# Fitting a minibinder to a Kurthia thioredoxin family protein

The surface covered by this minibinder lay across several helices and an adjoining loop of a thioredoxin family protein from Kurthia. It combined nonpolar side chains with small hydroxyl-bearing residues and several charged groups.

Target sequence: MKQPYFLIGPEDAPVTFEIFYNMSCPGSAIFYKDAKKLLPPLVQEGKAKVILYFYDKPREELLLGTLVHLSLQYDQPEKSLRIIDDLFETQEEWLHLTQHELKDLLVSKYDLEQEEIEENTEISLAVTAEAIKRGVKSVPTLFINGEKCTFKERRIYRELPKYVEEAIHTHI

Starting binder, with 64 residues and three helices: MIDVKLIKTEEGLVKYAREQKKEVFKKTGNALMAFIAMIALIFKRFGLDISEAERKMAKRVFYN

Every structure and outcome described here was computed, and none came from a measurement. Each mutant was made from the current lead, the best design up to that point, and compared with it. Target residues are labelled as such, and all others belong to the binder.

## The target loop and the binder's third helix

The mutant I39S+M57V had far lower predicted affinity than the starting design. I39, in helix 2, had rested against target P58, while M57, in helix 3, had covered target P58, R59, E60 and L63. The mutant could not be placed reliably on the target. Shortening both side chains probably removed nonpolar cover from the proline, although their separate effects were unknown.

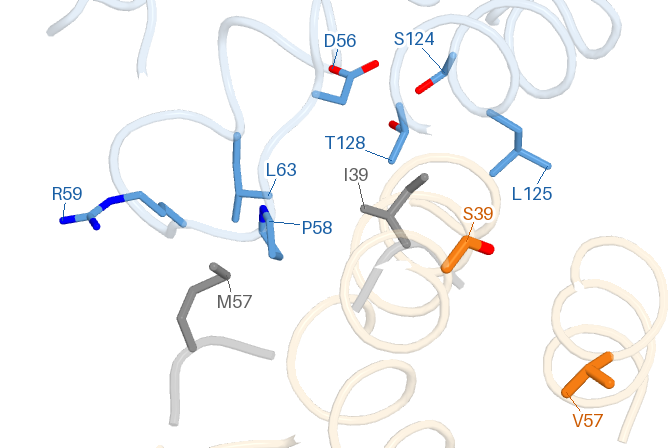
I39S+M57V is shown with target D56, P58, R59, L63, S124, L125 and T128, with old side chains in gray, new ones in orange and target residues in blue. Here and below, any dashes link polar atoms that lie close in one sampled model; the description keeps to bonds found in a majority of the models.

E54I outperformed the starting design in silico and became the current lead. In helix 3, E54 had formed a salt bridge with target R59, whereas isoleucine found no stable partner. The binder shifted, bringing V14 against target L125, I39 against target T128 and K56 against target E60, while F35 left target L70 and T121. Exposed salt bridges often contribute little, and the gain may have come indirectly from the new seating.

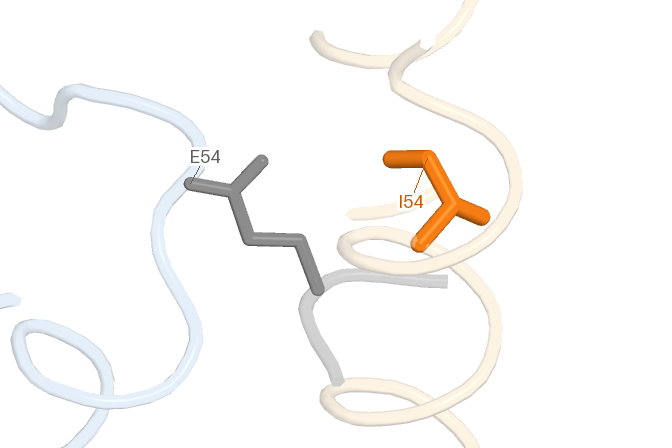
E54I is shown with the old binder laid onto the new pose and no target residue near enough to draw.

With V61L, predicted affinity was lower. V61, in helix 3, had only grazed target L63 and Q99, and the longer leucine made fuller contact with target L63. The contacts therefore did not explain the loss.

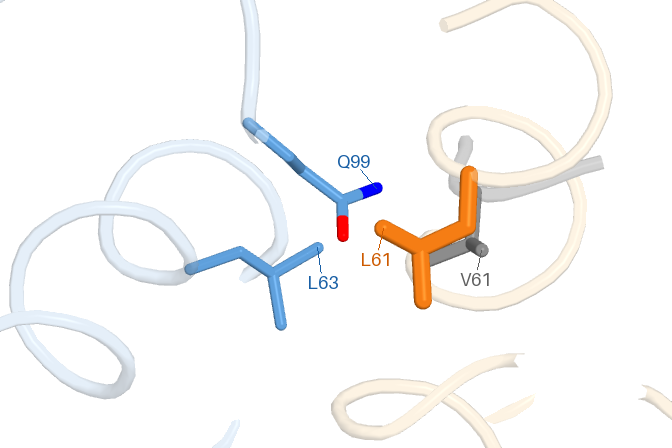
V61L is shown beside target L63 and Q99, with the old binder laid onto the new pose.

## The target helices and the binder's first two helices

V14L+L32K underperformed the current lead by a wide margin in silico. V14, in helix 1, had touched target L125, and L32, in helix 2, had nestled among target L63, T66, L67 and Q99. No dependable complex emerged. Burying a charged lysine among leucines was a likely cost, though V14L may have contributed.

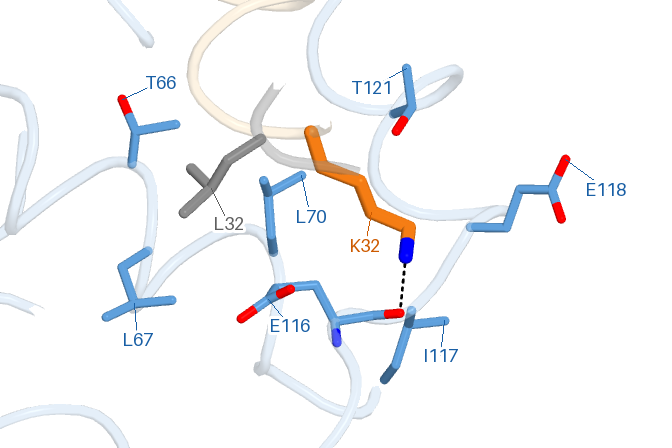
L32K is shown with target T66, L67, L70, E116, I117, E118 and T121.

G29L gave much lower predicted affinity. G29, in the loop before helix 2, had made no lasting target contact, and the mutant's position on the target was uncertain. Glycine allows backbone angles that strain other residues, so leucine may have disturbed the turn between the helices.

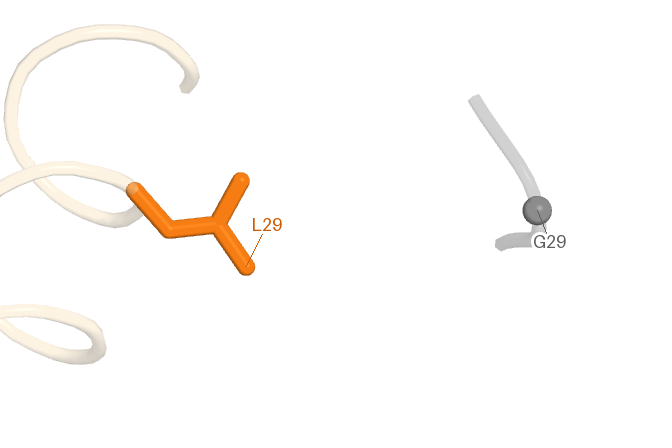
G29L is shown laid onto the earlier design's pose, with no target residue near enough to draw.

Predicted affinity was also far lower for M38A+F43M. Both positions lay in helix 2, where M38 had met target L125 and F43 had bridged target P58 and T128. The mutant had no convincing binding mode. Losing a long side chain and a rigid ring together plausibly left too little nonpolar surface on this face.

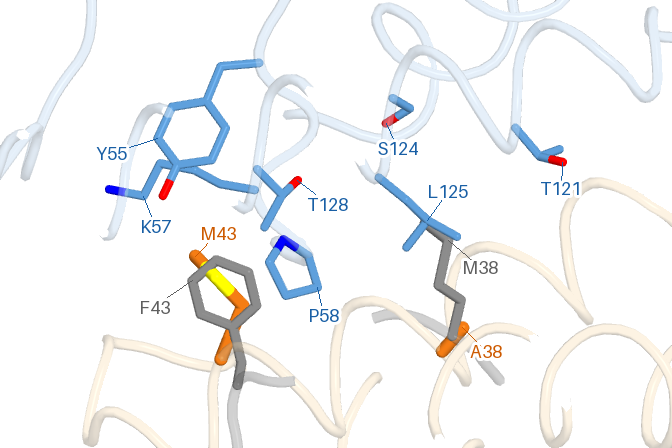
M38A+F43M is shown with target Y55, K57, P58, T121, S124, L125 and T128.

K21F+A31G underperformed in silico. In helix 1, phenylalanine kept the contact with target T121 but could not replace lysine's hydrogen bond to it. A31, in helix 2, had brushed target E116, and glycine made no steady contact. The binder moved, giving F35 more contact while I39 and F43 left target T128. The missing hydrogen bond or glycine's weak helix preference could have been responsible.

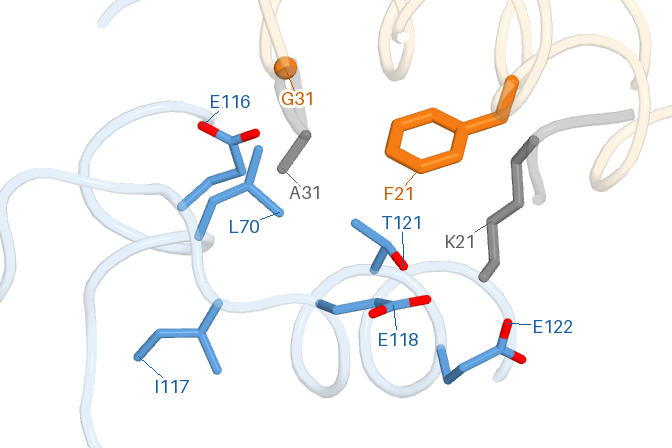
K21F+A31G is shown with target L70, E116, I117, E118, T121 and E122.

## The rim around target I132

F46H+N64L had far higher predicted affinity and became the current lead, retaining E54I. At the end of helix 2, histidine lay against target I132 as phenylalanine had. The terminal N64 had skimmed target T98 and Q99, but leucine held no contact. In the shifted complex, F35 engaged target L70, T121 and S124, while V14 left target L125 and K21 lost its hydrogen bond. A more polar ring may have suited the rim, but neither mutation could be credited alone.

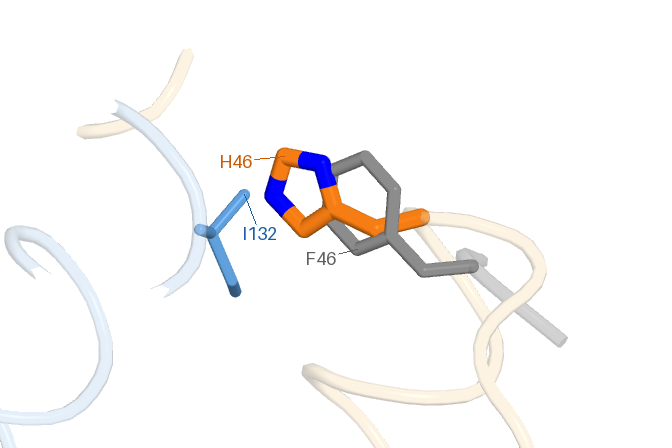
F46H is shown beside target I132.

In silico, E10F+L48I fell far below this lead. E10, in helix 1, had scarcely reached target A129, and L48, in the loop after helix 2, had leaned on target I132. The mutant's placement was unreliable. Isoleucine's branch near the backbone may have fitted the loop poorly, or an exposed phenylalanine may have unsettled helix 1.

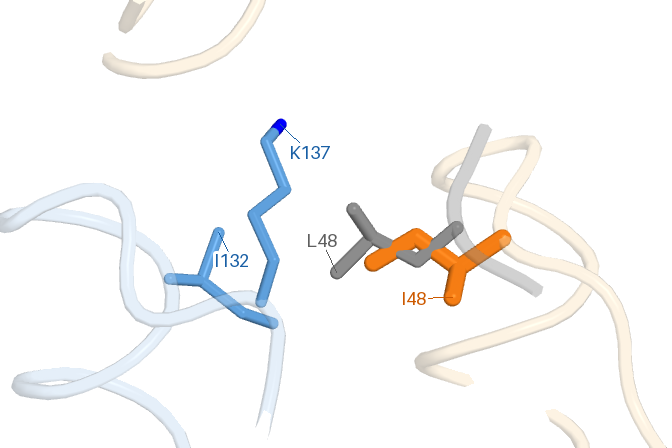
L48I is shown with target I132 and K137.

## The central face of helix 2

F35H+I50F left predicted affinity essentially unchanged and was not carried forward. F35 had contacted target D56, T66, L70, T121 and S124. Histidine kept target L70 and T121 and formed a hydrogen bond to target S124, while the loop residue at position 50 touched target P58 before and after. K21 also regained its hydrogen bond to target T121. Polar bonding may have offset the smaller ring's reduced packing.

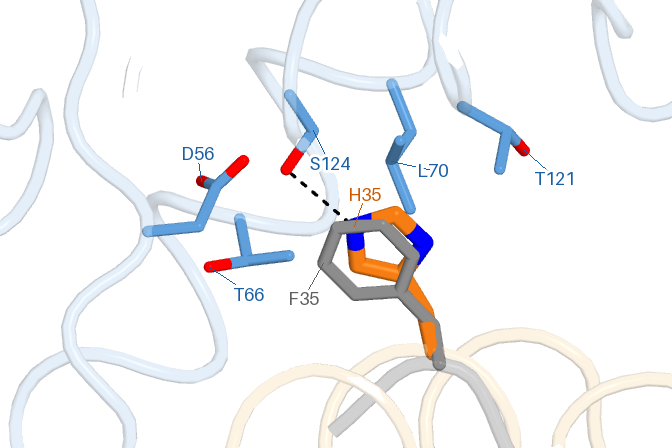
F35H is shown with target D56, T66, L70, T121 and S124.

The single mutation L32A lowered predicted affinity sharply. Leucine had pressed against target T66 and Q99, whereas alanine only just reached these and target L63, L67 and L70. Together with the earlier lysine mutant, this suggested that the patch needed both bulk and nonpolar character.

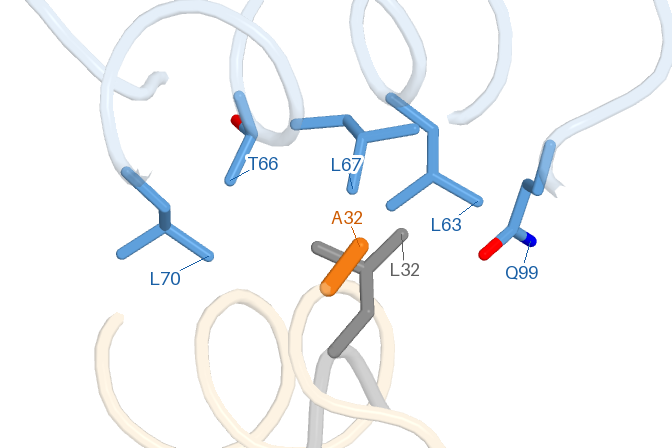
L32A is shown with target L63, T66, L67, L70 and Q99.

F35Y+F43W greatly underperformed in silico. Tyrosine formed hydrogen bonds to the backbone of target N120 and T121 but gave up target D56 and T66. Tryptophan retained F43's partners, target Y55, K57 and P58. However, I50 lost its contact with target P58, and S51 lost its backbone hydrogen bond to that proline. The larger rings may have pushed the binder loop away.

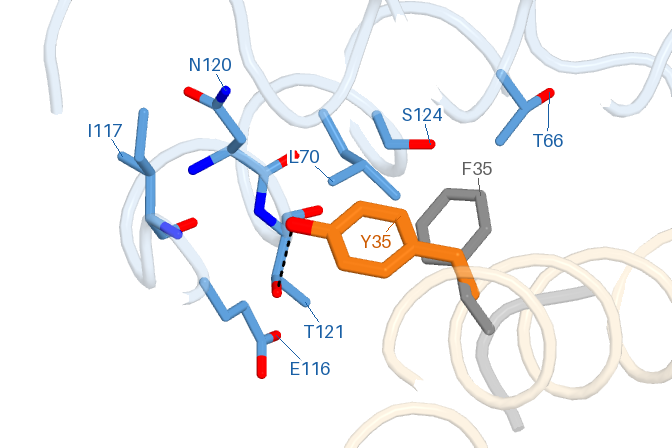
F35Y is shown with target T66, L70, E116, I117, N120, T121 and S124.

For M38S, predicted affinity was lower. Methionine had spanned target T121 and L125, and serine held neither. K21 recovered its hydrogen bond to target T121, but this apparently did not repay the lost nonpolar packing.

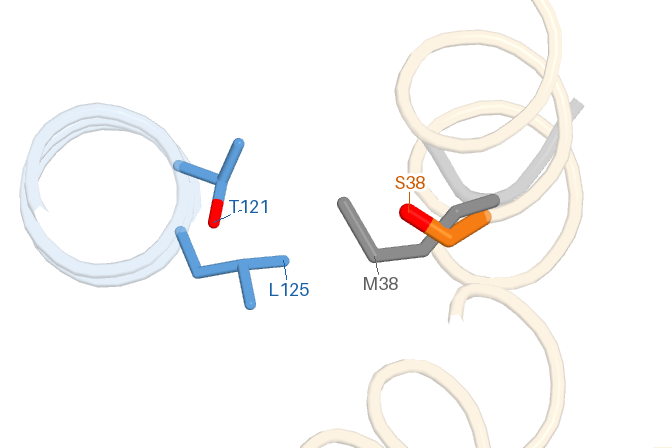
M38S is shown with target T121 and L125.

R18Y+F35Y underperformed heavily in silico. In helix 1, R18 had formed a salt bridge with target E122. Its replacement instead touched target T121 and hydrogen-bonded to target E118. Y35 kept all of phenylalanine's partners and added a hydrogen bond to target S124. The lost charge pair was a possible cause, as was the tyrosine at position 35, which the F35Y+F43W mutant shared.

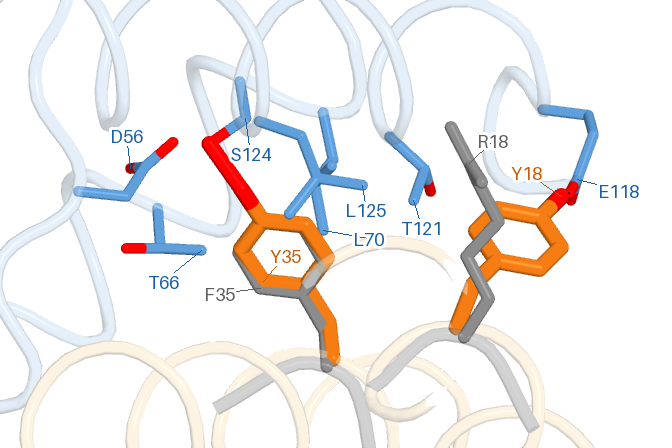
R18Y+F35Y is shown with target D56, T66, L70, E118, T121, S124 and L125.

## Helix 2 and its following loop near target P58

Much lower predicted affinity followed F43L+L48E. Leucine at position 43 kept target P58 but exchanged target Y55 and K57 for target T128 and I132. At position 48, packing against target I132 gave way to a salt bridge with target K137. The new contacts seemed poor substitutes for the old ones.

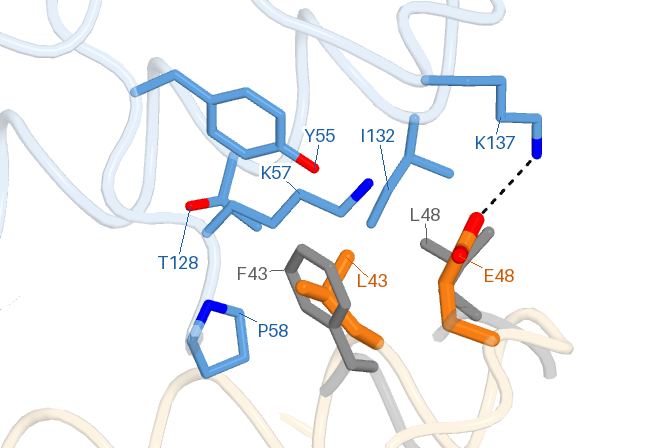
F43L+L48E is shown with target Y55, K57, P58, T128, I132 and K137.

F43V alone underperformed severely in silico. Valine reached target P58 but not target Y55 or K57, and farther away, K21 and M38 stopped packing against target T121. The reach and shape of the phenyl ring thus appeared to help seat the whole binder.

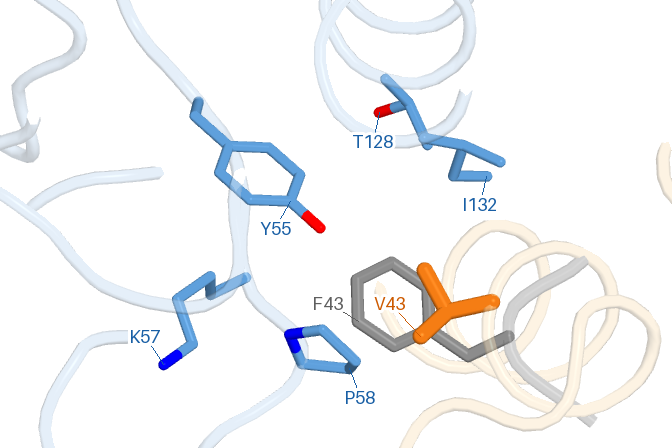
F43V is shown with target Y55, K57, P58, T128 and I132.

With F35H+A40Y, predicted affinity was higher, and both mutations joined the current lead. Histidine again lay against target L70 and T121 and hydrogen-bonded to target S124. A40, also in helix 2, had lightly touched target P58, while tyrosine had no steady partner. K21 gained a hydrogen bond to target T121 and L32 reached target L63, although I50 and S51 lost contacts with target P58. Because F35H had brought no net gain alongside I50F, its partner mutation seemed to matter, but the contacts did not show how.

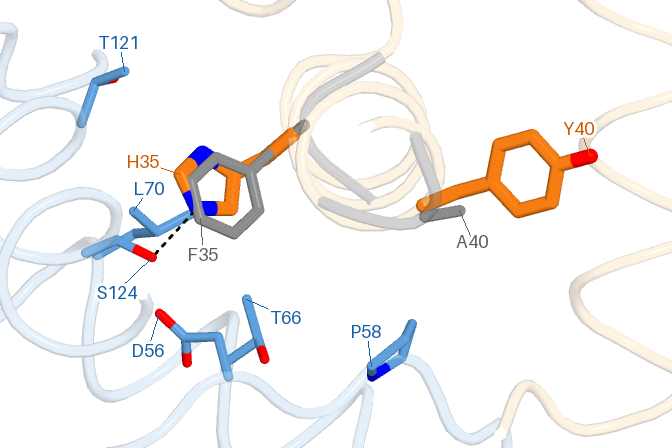
F35H+A40Y is shown with target D56, P58, T66, L70, T121 and S124.

F43M+S51D underperformed that lead in silico. Methionine kept target P58 but lost target Y55 and K57. In the loop, aspartate touched target R59 and hydrogen-bonded to target E60, much as serine had, but placed a negative charge near target E61. Both the missing ring and charge repulsion were plausible costs.

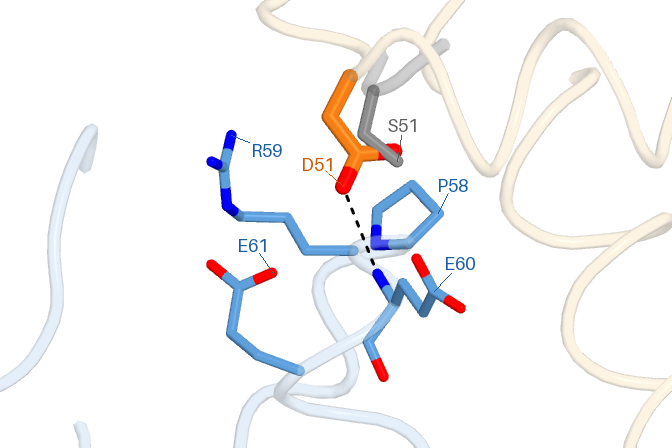
S51D is shown with target P58, R59, E60 and E61.

## The whole interface

The best design was F35H+A40Y+F46H+E54I+N64L. Its predicted affinity was far higher than that of the starting design, and its interface was modelled with confidence.

Final sequence: MIDVKLIKTEEGLVKYAREQKKEVFKKTGNALMAHIAMIYLIFKRHGLDISEAIRKMAKRVFYL

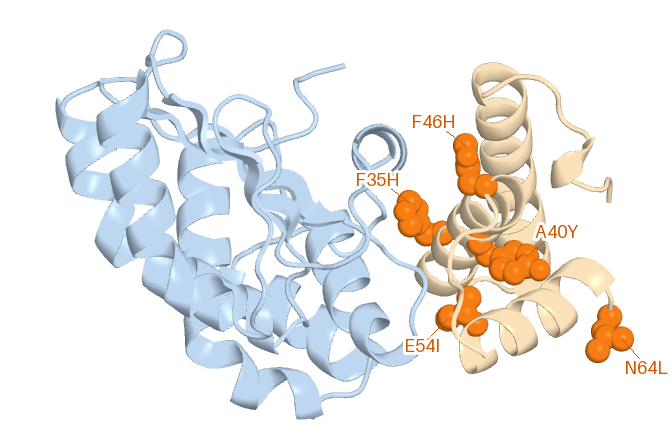
The final complex is shown with the target in pale blue, the binder in pale orange and side chains that differ from the start as orange spheres.

The predictions favored an interface carried by a largely nonpolar face of helix 2. Single mutations gave the clearest support to leucine at position 32 against target L63, T66, L67 and Q99, and to phenylalanine at position 43 against target Y55, K57 and P58. They also favored a long nonpolar side chain at position 38, across target T121 and L125. I36, I39 and I54 added cover around target P58 and L63.

More tentatively, the paired mutations favored histidine at position 35 beside target S124, and H46 and L48 against target I132. In the preferred design, positive side chains met the target's acidic edge, with R18 facing target E122 and K21 facing target E116.

The predictions argued against shortening the nonpolar anchors, replacing G29 with a bulky residue or enlarging V61 to leucine. Charge at position 32 or 48, tyrosine at position 35 and an acid near target E61 also accompanied lower predicted affinity, though each was tested only alongside another mutation. Every mutant that replaced F43 underperformed in silico.